The target is an addiction module antitoxin from Pseudomonadota, possibly a single domain of it.

Target sequence: MNEPLLDYDPASALRDPQAIALFMADAFETGDAGYIAKALGVVARAKGMTELAHETGLSREQLYRSFSEKGNPTLKTLLAVMRALGLDMTARVHGAS

Starting antibody Fv, with heavy (HC) and light (LC) chains each numbered sequentially: VH: QVQLVQSGAEVRKPGASVTVSCKTSGYTFTDHDIVWVRQAPGQGLEWMGVINPNSDKTYFAQKFKGRVTLTRDTSTSTVFMELSSLRSDDTAIYYCARIVLYVIRGRIFTSFDFWGQGTLVTVSS VL: DIVMTQSPLSLPVTPGEAASISCRSSQSLLAIIGYNALDWYLQKPGQSPQLLIYLASNRYTGVPHRFSGSGSGTEFTLKISRVEAEDVGVYYCMQSRRNFTFGQGTKVEIK

Predicted starting complex, target first:
Amino acid sequence: MNEPLLDYDPASALRDPQAIALFMADAFETGDAGYIAKALGVVARAKGMTELAHETGLSREQLYRSFSEKGNPTLKTLLAVMRALGLDMTARVHGAS
Amino acid sequence: QVQLVQSGAEVRKPGASVTVSCKTSGYTFTDHDIVWVRQAPGQGLEWMGVINPNSDKTYFAQKFKGRVTLTRDTSTSTVFMELSSLRSDDTAIYYCARIVLYVIRGRIFTSFDFWGQGTLVTVSS
Amino acid sequence: DIVMTQSPLSLPVTPGEAASISCRSSQSLLAIIGYNALDWYLQKPGQSPQLLIYLASNRYTGVPHRFSGSGSGTEFTLKISRVEAEDVGVYYCMQSRRNFTFGQGTKVEIK
């Protein structure tokens, strides 16, 4: 019986700044904190959890907890991670096109 | 401009190994995965494997598992494909290509937007 | 593995006429959100492949409007409305739904 190969996971290439911004914009539009935390986790893993931990000063364990569906990162943690991912935070009117 | 420039043509005997390099420029090397695709003379295209140049994670087509090694050097923005235990039917043009993503409503799709010029590897006794 | 089958494999055309290339997949390429993971590539004589169409119907940057892609699920078509001499080469469809698989190629030649 042959050992199964891993299929290519295109999320692994989610490191291009434009692709990251589009992916996270879609997540933020949901307004769902759990989904947003999970989406940040996808981007963080694609960039590299060890390097992200170094850049933010957070432990890998703390990052994994913060970016699970049940995670509730502090505002400081969220901002530190977004800056490390090359993202800015802004606001617009809810429901605007 | 994005460019992928490959090393020159190679001639090898059966049983040997060959390494083809692919030097990238015009973009951040670690932001995109690189796929390797080959084309035997007069034949179609087949994918061989993908490397994530950021994490060094690799993926392989079943046909090439165990014979292909993909590596990279971030200091030179270069990926390398080594094919071992060469056979005469490994004679082909080998291409590297950049994977680009399309993100639509949280779903991710991929295309190969820039290709290297190709490297002819000839395996003959 | 998803198998991609092209037809015809050889397509001689007269300049100025339309050309049509079919691609069939062994499994659906349609994602839940309504997009198909299918590309078309052109390999001109002596050149590397180049991306023409992504997501079944979107023209890549710089691709002339005479190229159009259509289809969904398991059947796809690339059309060239008025073939020009520079359009000769081998056309490949490729699925990216699960890993990557190319069709056998369709060689377009001037006749």

All structures and binding outcomes here are predictions from computed models of the interface, not measurements.

## Variant 1: HC 31

HC p.Asp31Ser replaces a CDR-H1 residue that lies against target Arg15 and Asp16, close to the latter's like charge. The predicted call is reduced binding, and the starting design remains the current lead. Relieving repulsion might seem helpful, but the variant has no reliable pose, so contacts cannot explain the loss.

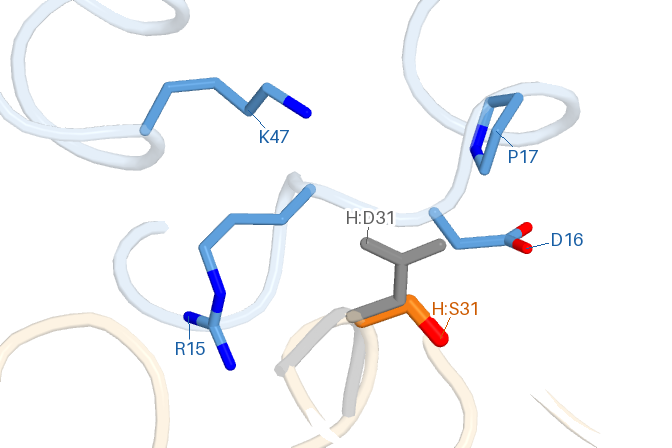
HC p.Asp31Ser overlaid on the earlier pose near target Arg15 and Asp16, with the old side chain gray, the new one orange and target residues blue. Dashes in these pictures mark polar contacts in a single prediction; only those that persist from model to model count as bonds in the text.

## Variant 2: HC 101

HC p.Leu101Phe enlarges a CDR-H3 residue that rests on target Ala13 and Leu14. A large impairment is predicted. The model cannot place this variant with confidence; the rigid ring may be too bulky for the space leucine fills.

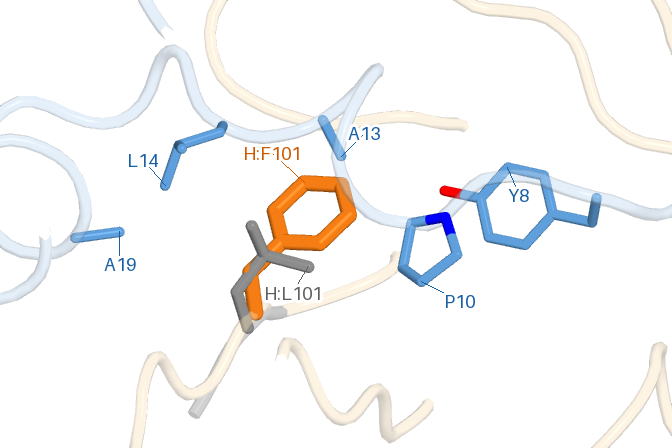
HC p.Leu101Phe overlaid on the earlier pose near target Ala13 and Leu14.

## Variant 3: HC 53

HC p.Pro53Glu changes a CDR-H2 residue that only grazes target Arg15. The computed verdict is improved binding, and this becomes the current lead. The glutamate also just brushes Arg15, so charge attraction is a plausible reason, though no new contact confirms it.

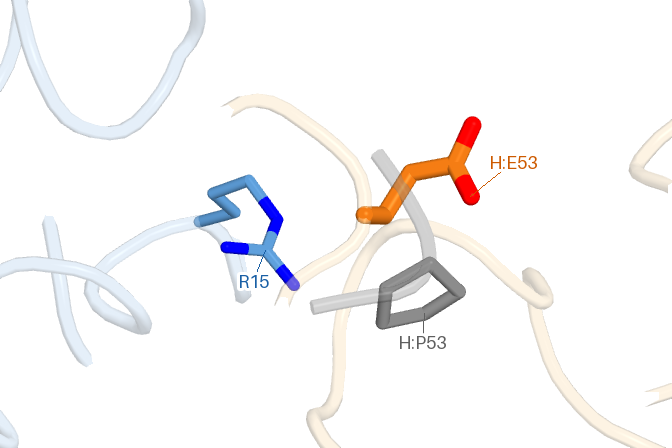
HC p.Pro53Glu beside target Arg15.

## Variant 4: HC 53 and 54, LC 100

In HC p.Glu53Asp/p.Asn54Glu with LC p.Phe100Tyr, the outgoing HC Glu53 grazes target Arg15, HC Asn54 touches Arg15 and Lys47 and hydrogen-bonds to the Lys47 backbone, and LC Phe100 in CDR-L3 meets target Tyr8. Introducing these mutations sharply decreases predicted affinity.

HC Asp53 and LC Tyr100 keep their predecessors' contacts. HC Glu54 gains a salt bridge to Arg15 but loses Lys47, and HC Asp31 slips off Arg15. The lost backbone bond may matter more than the added charge pair, but no mutation is isolated.

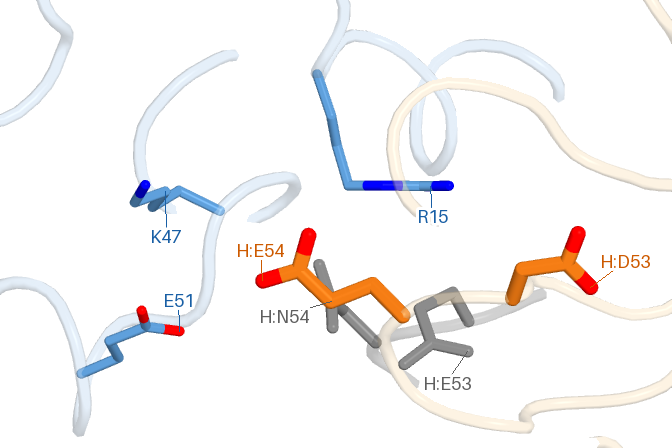
HC p.Glu53Asp/p.Asn54Glu near target Arg15 and Lys47, with the old binder overlaid on the new pose.

## Variant 5: HC 103, LC 34

HC p.Val103Ile with LC p.Gly34Asp alters a CDR-H3 valine seated on target Ala19, Leu22 and Phe23, and a CDR-L1 glycine with no stable target contact. Predicted affinity moves upward, and both mutations enter the current lead.

HC Ile103 meets the same residues, LC Asp34 makes no lasting contact, and HC Thr110 loses its contact with target Pro10. An extra carbon may fill the hydrophobic helix face better, although an indirect contribution from the LC mutation cannot be excluded.

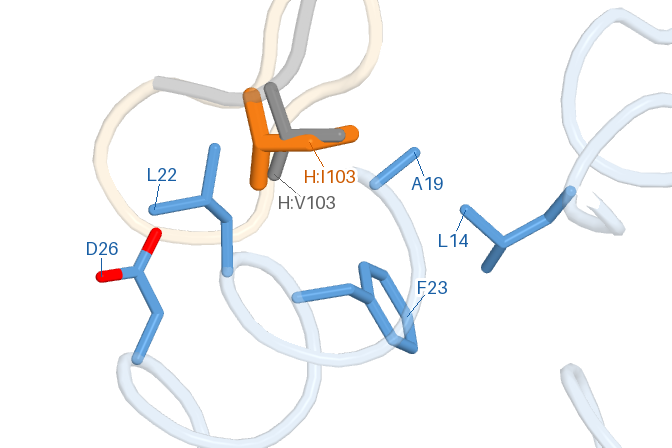
HC p.Val103Ile against target Ala19, Leu22 and Phe23.

## Variant 6: HC 32, 53 and 111

HC p.His32Tyr/p.Glu53Pro/p.Ser111Gly replaces a histidine at the fringe of target Arg15 and Asp16, a glutamate that now forms a salt bridge with Arg15, and a CDR-H3 serine without steady contact. The predicted effect against the current lead is an improvement, and all three carry forward.

HC Tyr32 lies against Asp16 and hydrogen-bonds to it, the restored HC Pro53 only skims Arg15, and HC Gly111 has no stable partner. The tyrosine is the likeliest contributor, though it is not tested alone. The salt bridge is evidently dispensable in this combination.

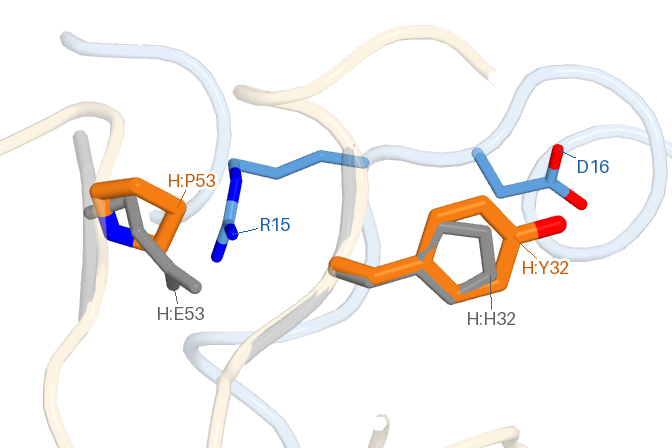
HC p.His32Tyr/p.Glu53Pro beside target Arg15 and Asp16.

## Variant 7: HC 31, 54 and 59

HC p.Asp31Gly/p.Asn54His/p.Tyr59Phe changes the aspartate on target Arg15 and Asp16, the asparagine bonded to the target Lys47 backbone, and a CDR-H2 tyrosine that covers target Leu6, Asp7 and Tyr8 and hydrogen-bonds to Ser12. The predicted call is much weaker binding.

HC Gly31 makes only marginal contact, HC His54 keeps Arg15 but loses Lys47, and HC Phe59 loses Leu6 and, lacking a hydroxyl, the Ser12 bond. HC Tyr32 also loses its Asp16 bond, and HC Asp33 its contact with target Ala13. The cost probably reflects this broad erosion of polar contacts.

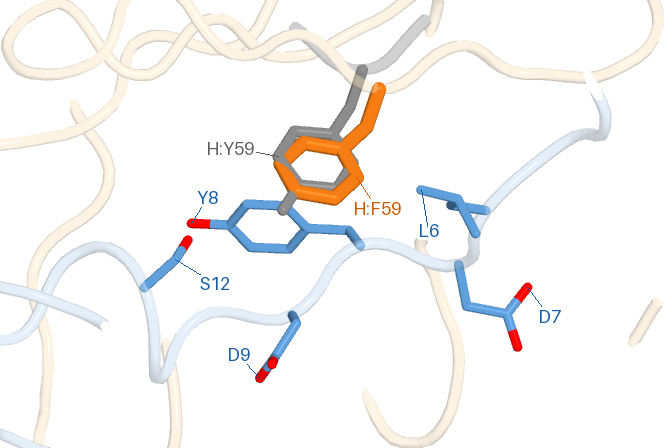
HC p.Tyr59Phe near target Leu6, Asp7, Tyr8 and Ser12.

## Variant 8: HC 33, LC 99

HC p.Asp33His with LC p.Asn99Ala replaces two well-connected residues. HC Asp33 forms a salt bridge with target Arg15, hydrogen-bonds to Tyr8 and touches Ala13, while LC Asn99 hydrogen-bonds to target Asp7 and the Tyr8 backbone. The model points to severe impairment. No dependable pose emerges, but histidine lacks the negative charge and alanine has no polar side chain, so either could be responsible.

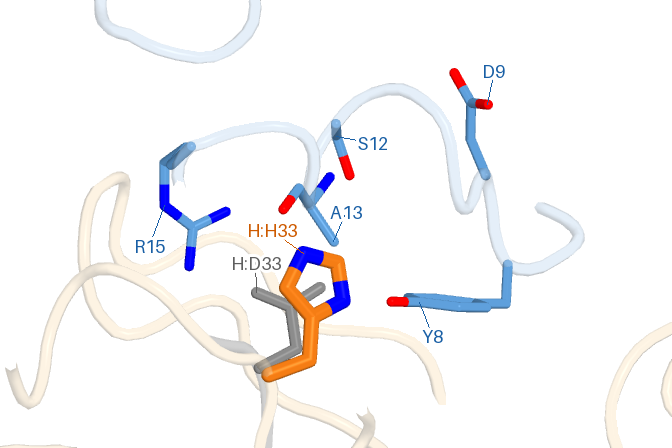
HC p.Asp33His overlaid on the earlier pose near target Tyr8, Ala13 and Arg15.

## Variant 9: HC 33 and 101

HC p.Asp33Leu/p.Leu101Phe changes the aspartate linking target Tyr8 and Arg15 and the leucine on target Ala13 and Leu14. The computed verdict is greatly reduced binding, with an uncertain pose. Leucine cannot reproduce the aspartate's polar bonds, but HC Phe101 already fares badly alone, so this says little about position 33.

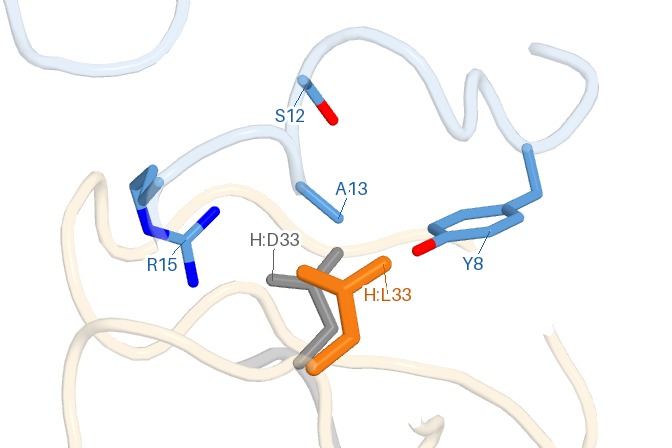
HC p.Asp33Leu overlaid on the earlier pose near target Tyr8, Ala13 and Arg15.

## Variant 10: HC 32 and 103

HC p.Tyr32Glu/p.Ile103Leu replaces the tyrosine bonded to target Asp16 and the isoleucine on target Ala19, Leu22 and Phe23. Introducing the pair greatly lowers predicted affinity and leaves the binding mode unresolved. Glutamate may repel Asp16, and leucine's different branching may fit the helix less well.

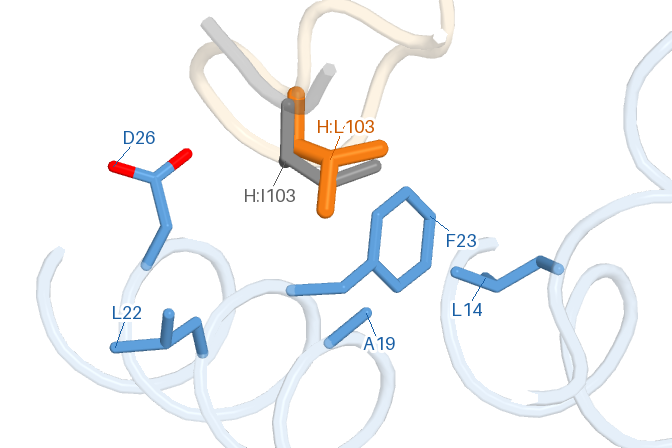
HC p.Ile103Leu near target Ala19, Leu22 and Phe23.

## Variant 11: HC 53, 54 and 110

HC p.Pro53Gln/p.Asn54Glu/p.Thr110Met alters the proline skimming target Arg15, the asparagine between target Arg15 and Lys47, and a CDR-H3 threonine that again touches target Pro10. Predicted affinity moves steeply downward, and no trustworthy pose shows why. Each variant replacing HC Asn54 has done poorly, though always with other mutations present.

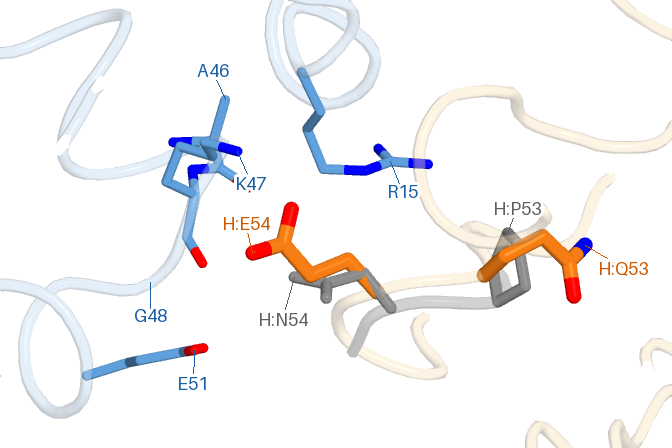
HC p.Pro53Gln/p.Asn54Glu overlaid on the earlier pose near target Arg15 and Lys47.

## Variant 12: HC 106

HC p.Gly106Leu adds a side chain where the CDR-H3 backbone hydrogen-bonds to target Asp26. The predicted effect against the current lead is a large reduction. Leucine reaches target Phe23, Asp26 and Ala27, but the backbone bond disappears, as does the bond from HC Tyr59 to target Ser12. Glycine probably permits a close approach or loop shape that added hydrophobic contact cannot make up for.

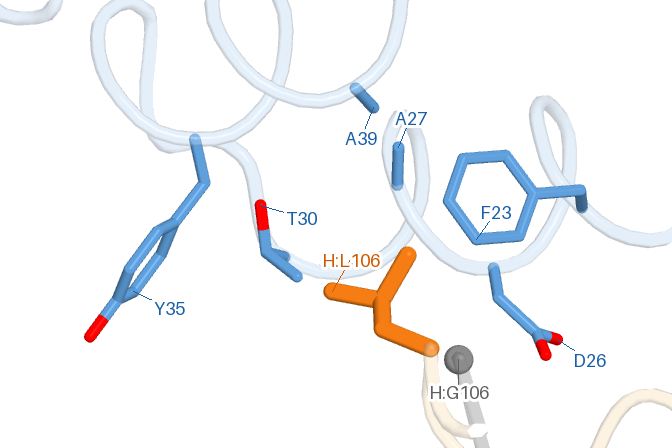
HC p.Gly106Leu near target Phe23, Asp26 and Ala27.

## Variant 13: HC 30, LC 100

HC p.Thr30Tyr with LC p.Phe100Leu changes a CDR-H1 residue whose backbone bonds to target Arg15, and the ring against target Tyr8. The predicted call is far weaker binding. HC Tyr30 keeps the backbone bond, whereas LC Leu100 hardly reaches Tyr8. Lost aromatic packing is the more visible explanation, though the HC mutation may contribute.

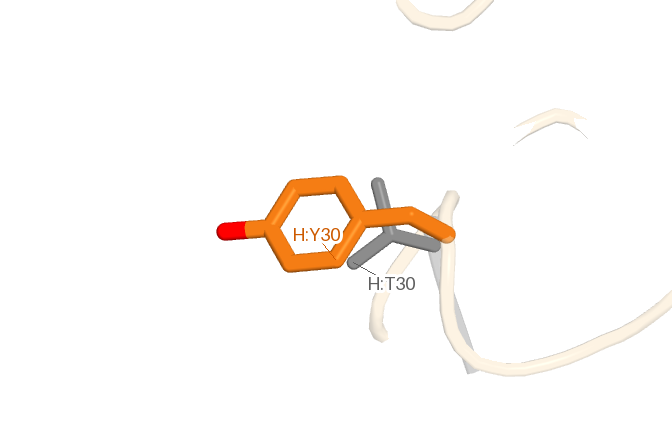
HC p.Thr30Tyr, with no target residue close enough to be drawn.

## Variant 14: HC 33, LC 99

HC p.Asp33Gln with LC p.Asn99Ser revisits the aspartate holding target Tyr8 and Arg15 and the asparagine holding target Asp7 and the Tyr8 backbone. A major impairment is predicted, without a credible pose. Both replacements are polar, which suggests that exact charge or reach matters at one or both sites.

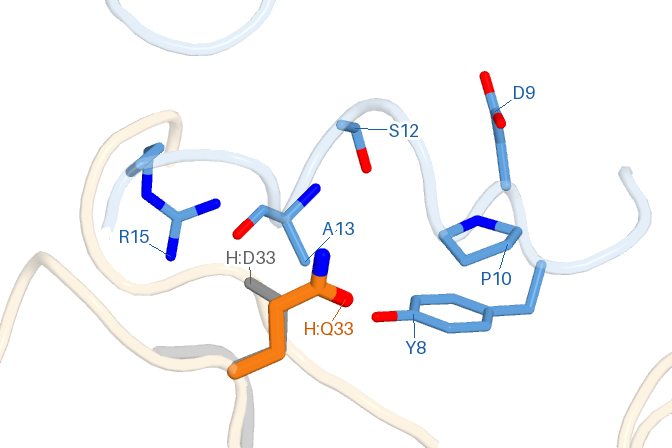
HC p.Asp33Gln overlaid on the earlier pose near target Tyr8, Ala13 and Arg15.

## Variant 15: HC 103 and 105, LC 100

HC p.Ile103Val/p.Arg105Gln with LC p.Phe100Gly changes the isoleucine on the target helix, a CDR-H3 arginine whose backbone bonds to target Asp26, and the ring on target Tyr8. The computed verdict is much reduced binding.

Both HC positions keep their partners, but LC Gly100 loses Tyr8, and HC Tyr59 loses its bond to target Ser12. The missing ring is a likely cause, perhaps compounded by the smaller valine and the lost positive charge near Asp26.

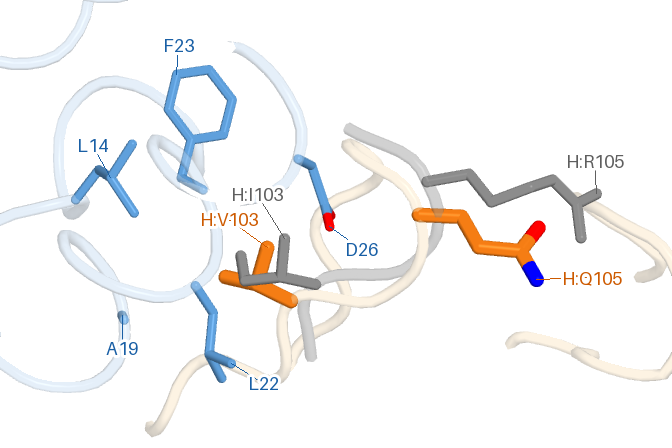
HC p.Ile103Val/p.Arg105Gln near target Ala19, Leu22, Phe23 and Asp26.

## Variant 16: LC 100

LC p.Phe100Tyr adds a hydroxyl to the ring against target Tyr8. Introducing it leaves predicted affinity about the same, and the current lead keeps phenylalanine. The Tyr8 contact persists, so either ring seems to serve. This suggests that the HC mutations account for the loss in variant 4, although the background differs.

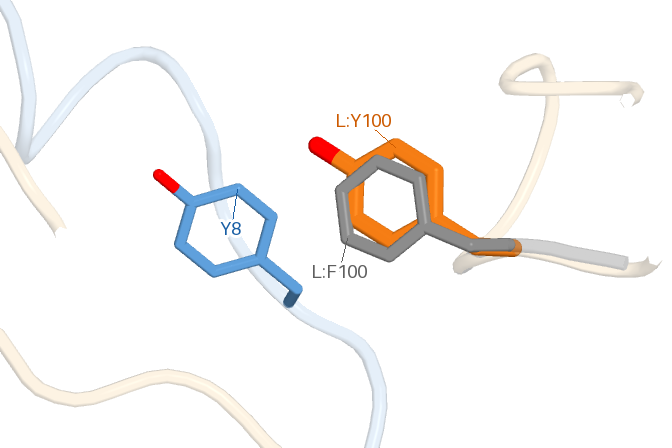
LC p.Phe100Tyr beside target Tyr8.

## Variant 17: HC 32, LC 99 and 100

HC p.Tyr32Lys with LC p.Asn99Asp/p.Phe100Met replaces partners of target Asp16, Asp7 and Tyr8, respectively. Predicted affinity falls substantially.

HC Lys32 only brushes Arg15 and Asp16, despite a charge complementary to the latter. LC Asp99 keeps its bond to the Tyr8 backbone but trades the Asp7 bond for like-charge proximity, while LC Met100 still touches Tyr8. Contacts from HC Asp31, Tyr59 and Gln62 to target Arg15, Leu6 and Leu5, respectively, also vanish. Repulsion and lost hydrogen bonds probably both contribute.

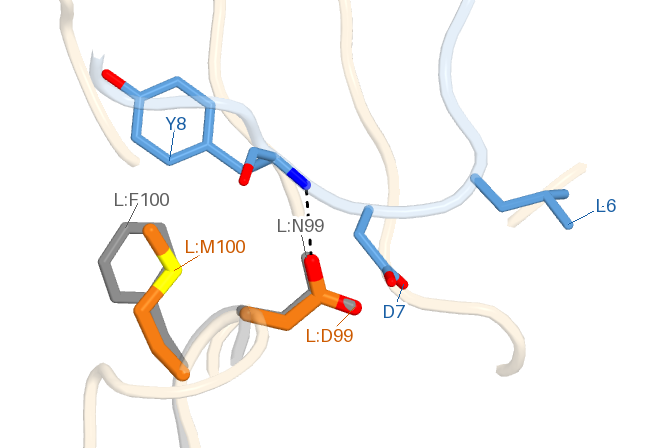
LC p.Asn99Asp/p.Phe100Met near target Leu6, Asp7 and Tyr8.

## Final design and target preferences

The best design is variant 6, which differs from the start by HC p.His32Tyr/p.Val103Ile/p.Ser111Gly and LC p.Gly34Asp. It is predicted to bind far better than the starting design, with moderate confidence in the modeled interface.

Final sequence: VH: QVQLVQSGAEVRKPGASVTVSCKTSGYTFTDYDIVWVRQAPGQGLEWMGVINPNSDKTYFAQKFKGRVTLTRDTSTSTVFMELSSLRSDDTAIYYCARIVLYIIRGRIFTGFDFWGQGTLVTVSS VL: DIVMTQSPLSLPVTPGEAASISCRSSQSLLAIIDYNALDWYLQKPGQSPQLLIYLASNRYTGVPHRFSGSGSGTEFTLKISRVEAEDVGVYYCMQSRRNFTFGQGTKVEIK

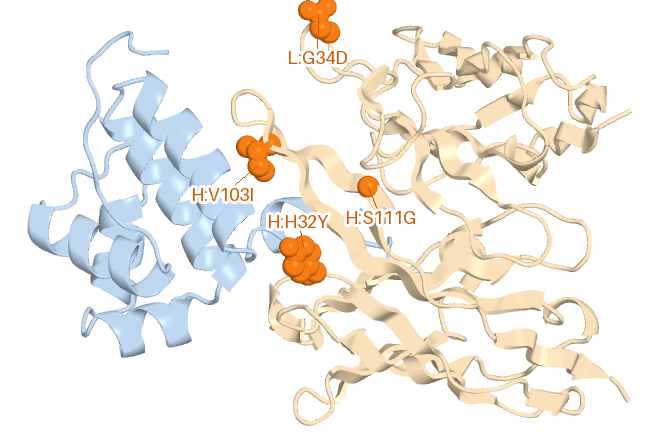
The final complex, with the target pale blue, the binder pale orange and side chains that differ from the start as orange spheres.

Along target residues Leu5 to Tyr8, the predictions favor aromatic packing and well-placed polar groups. Tyr8 suits phenylalanine or tyrosine at LC 100, and Asp7 is met by a neutral amide at LC Asn99 and a salt bridge from LC Arg98. HC Tyr59 covers this stretch and bonds to Ser12.

Around target Arg15 and Asp16, they favor keeping HC Asp31, the HC Asp33 link between Tyr8 and Arg15, tyrosine at HC 32, and HC Asn54 reaching the Lys47 backbone. On the hydrophobic surface from Ala13 to Phe23, they favor the aliphatic HC Leu101 and Ile103, with HC Gly106 letting the backbone approach Asp26.

The clearest changes to avoid, each tested alone, are phenylalanine at HC 101, leucine at HC 106 and serine at HC 31. Combined mutations also argue, less directly, against acids facing target Asp7 or Asp16, losing the ring at LC 100, and giving up a backbone hydrogen bond for another salt bridge to Arg15.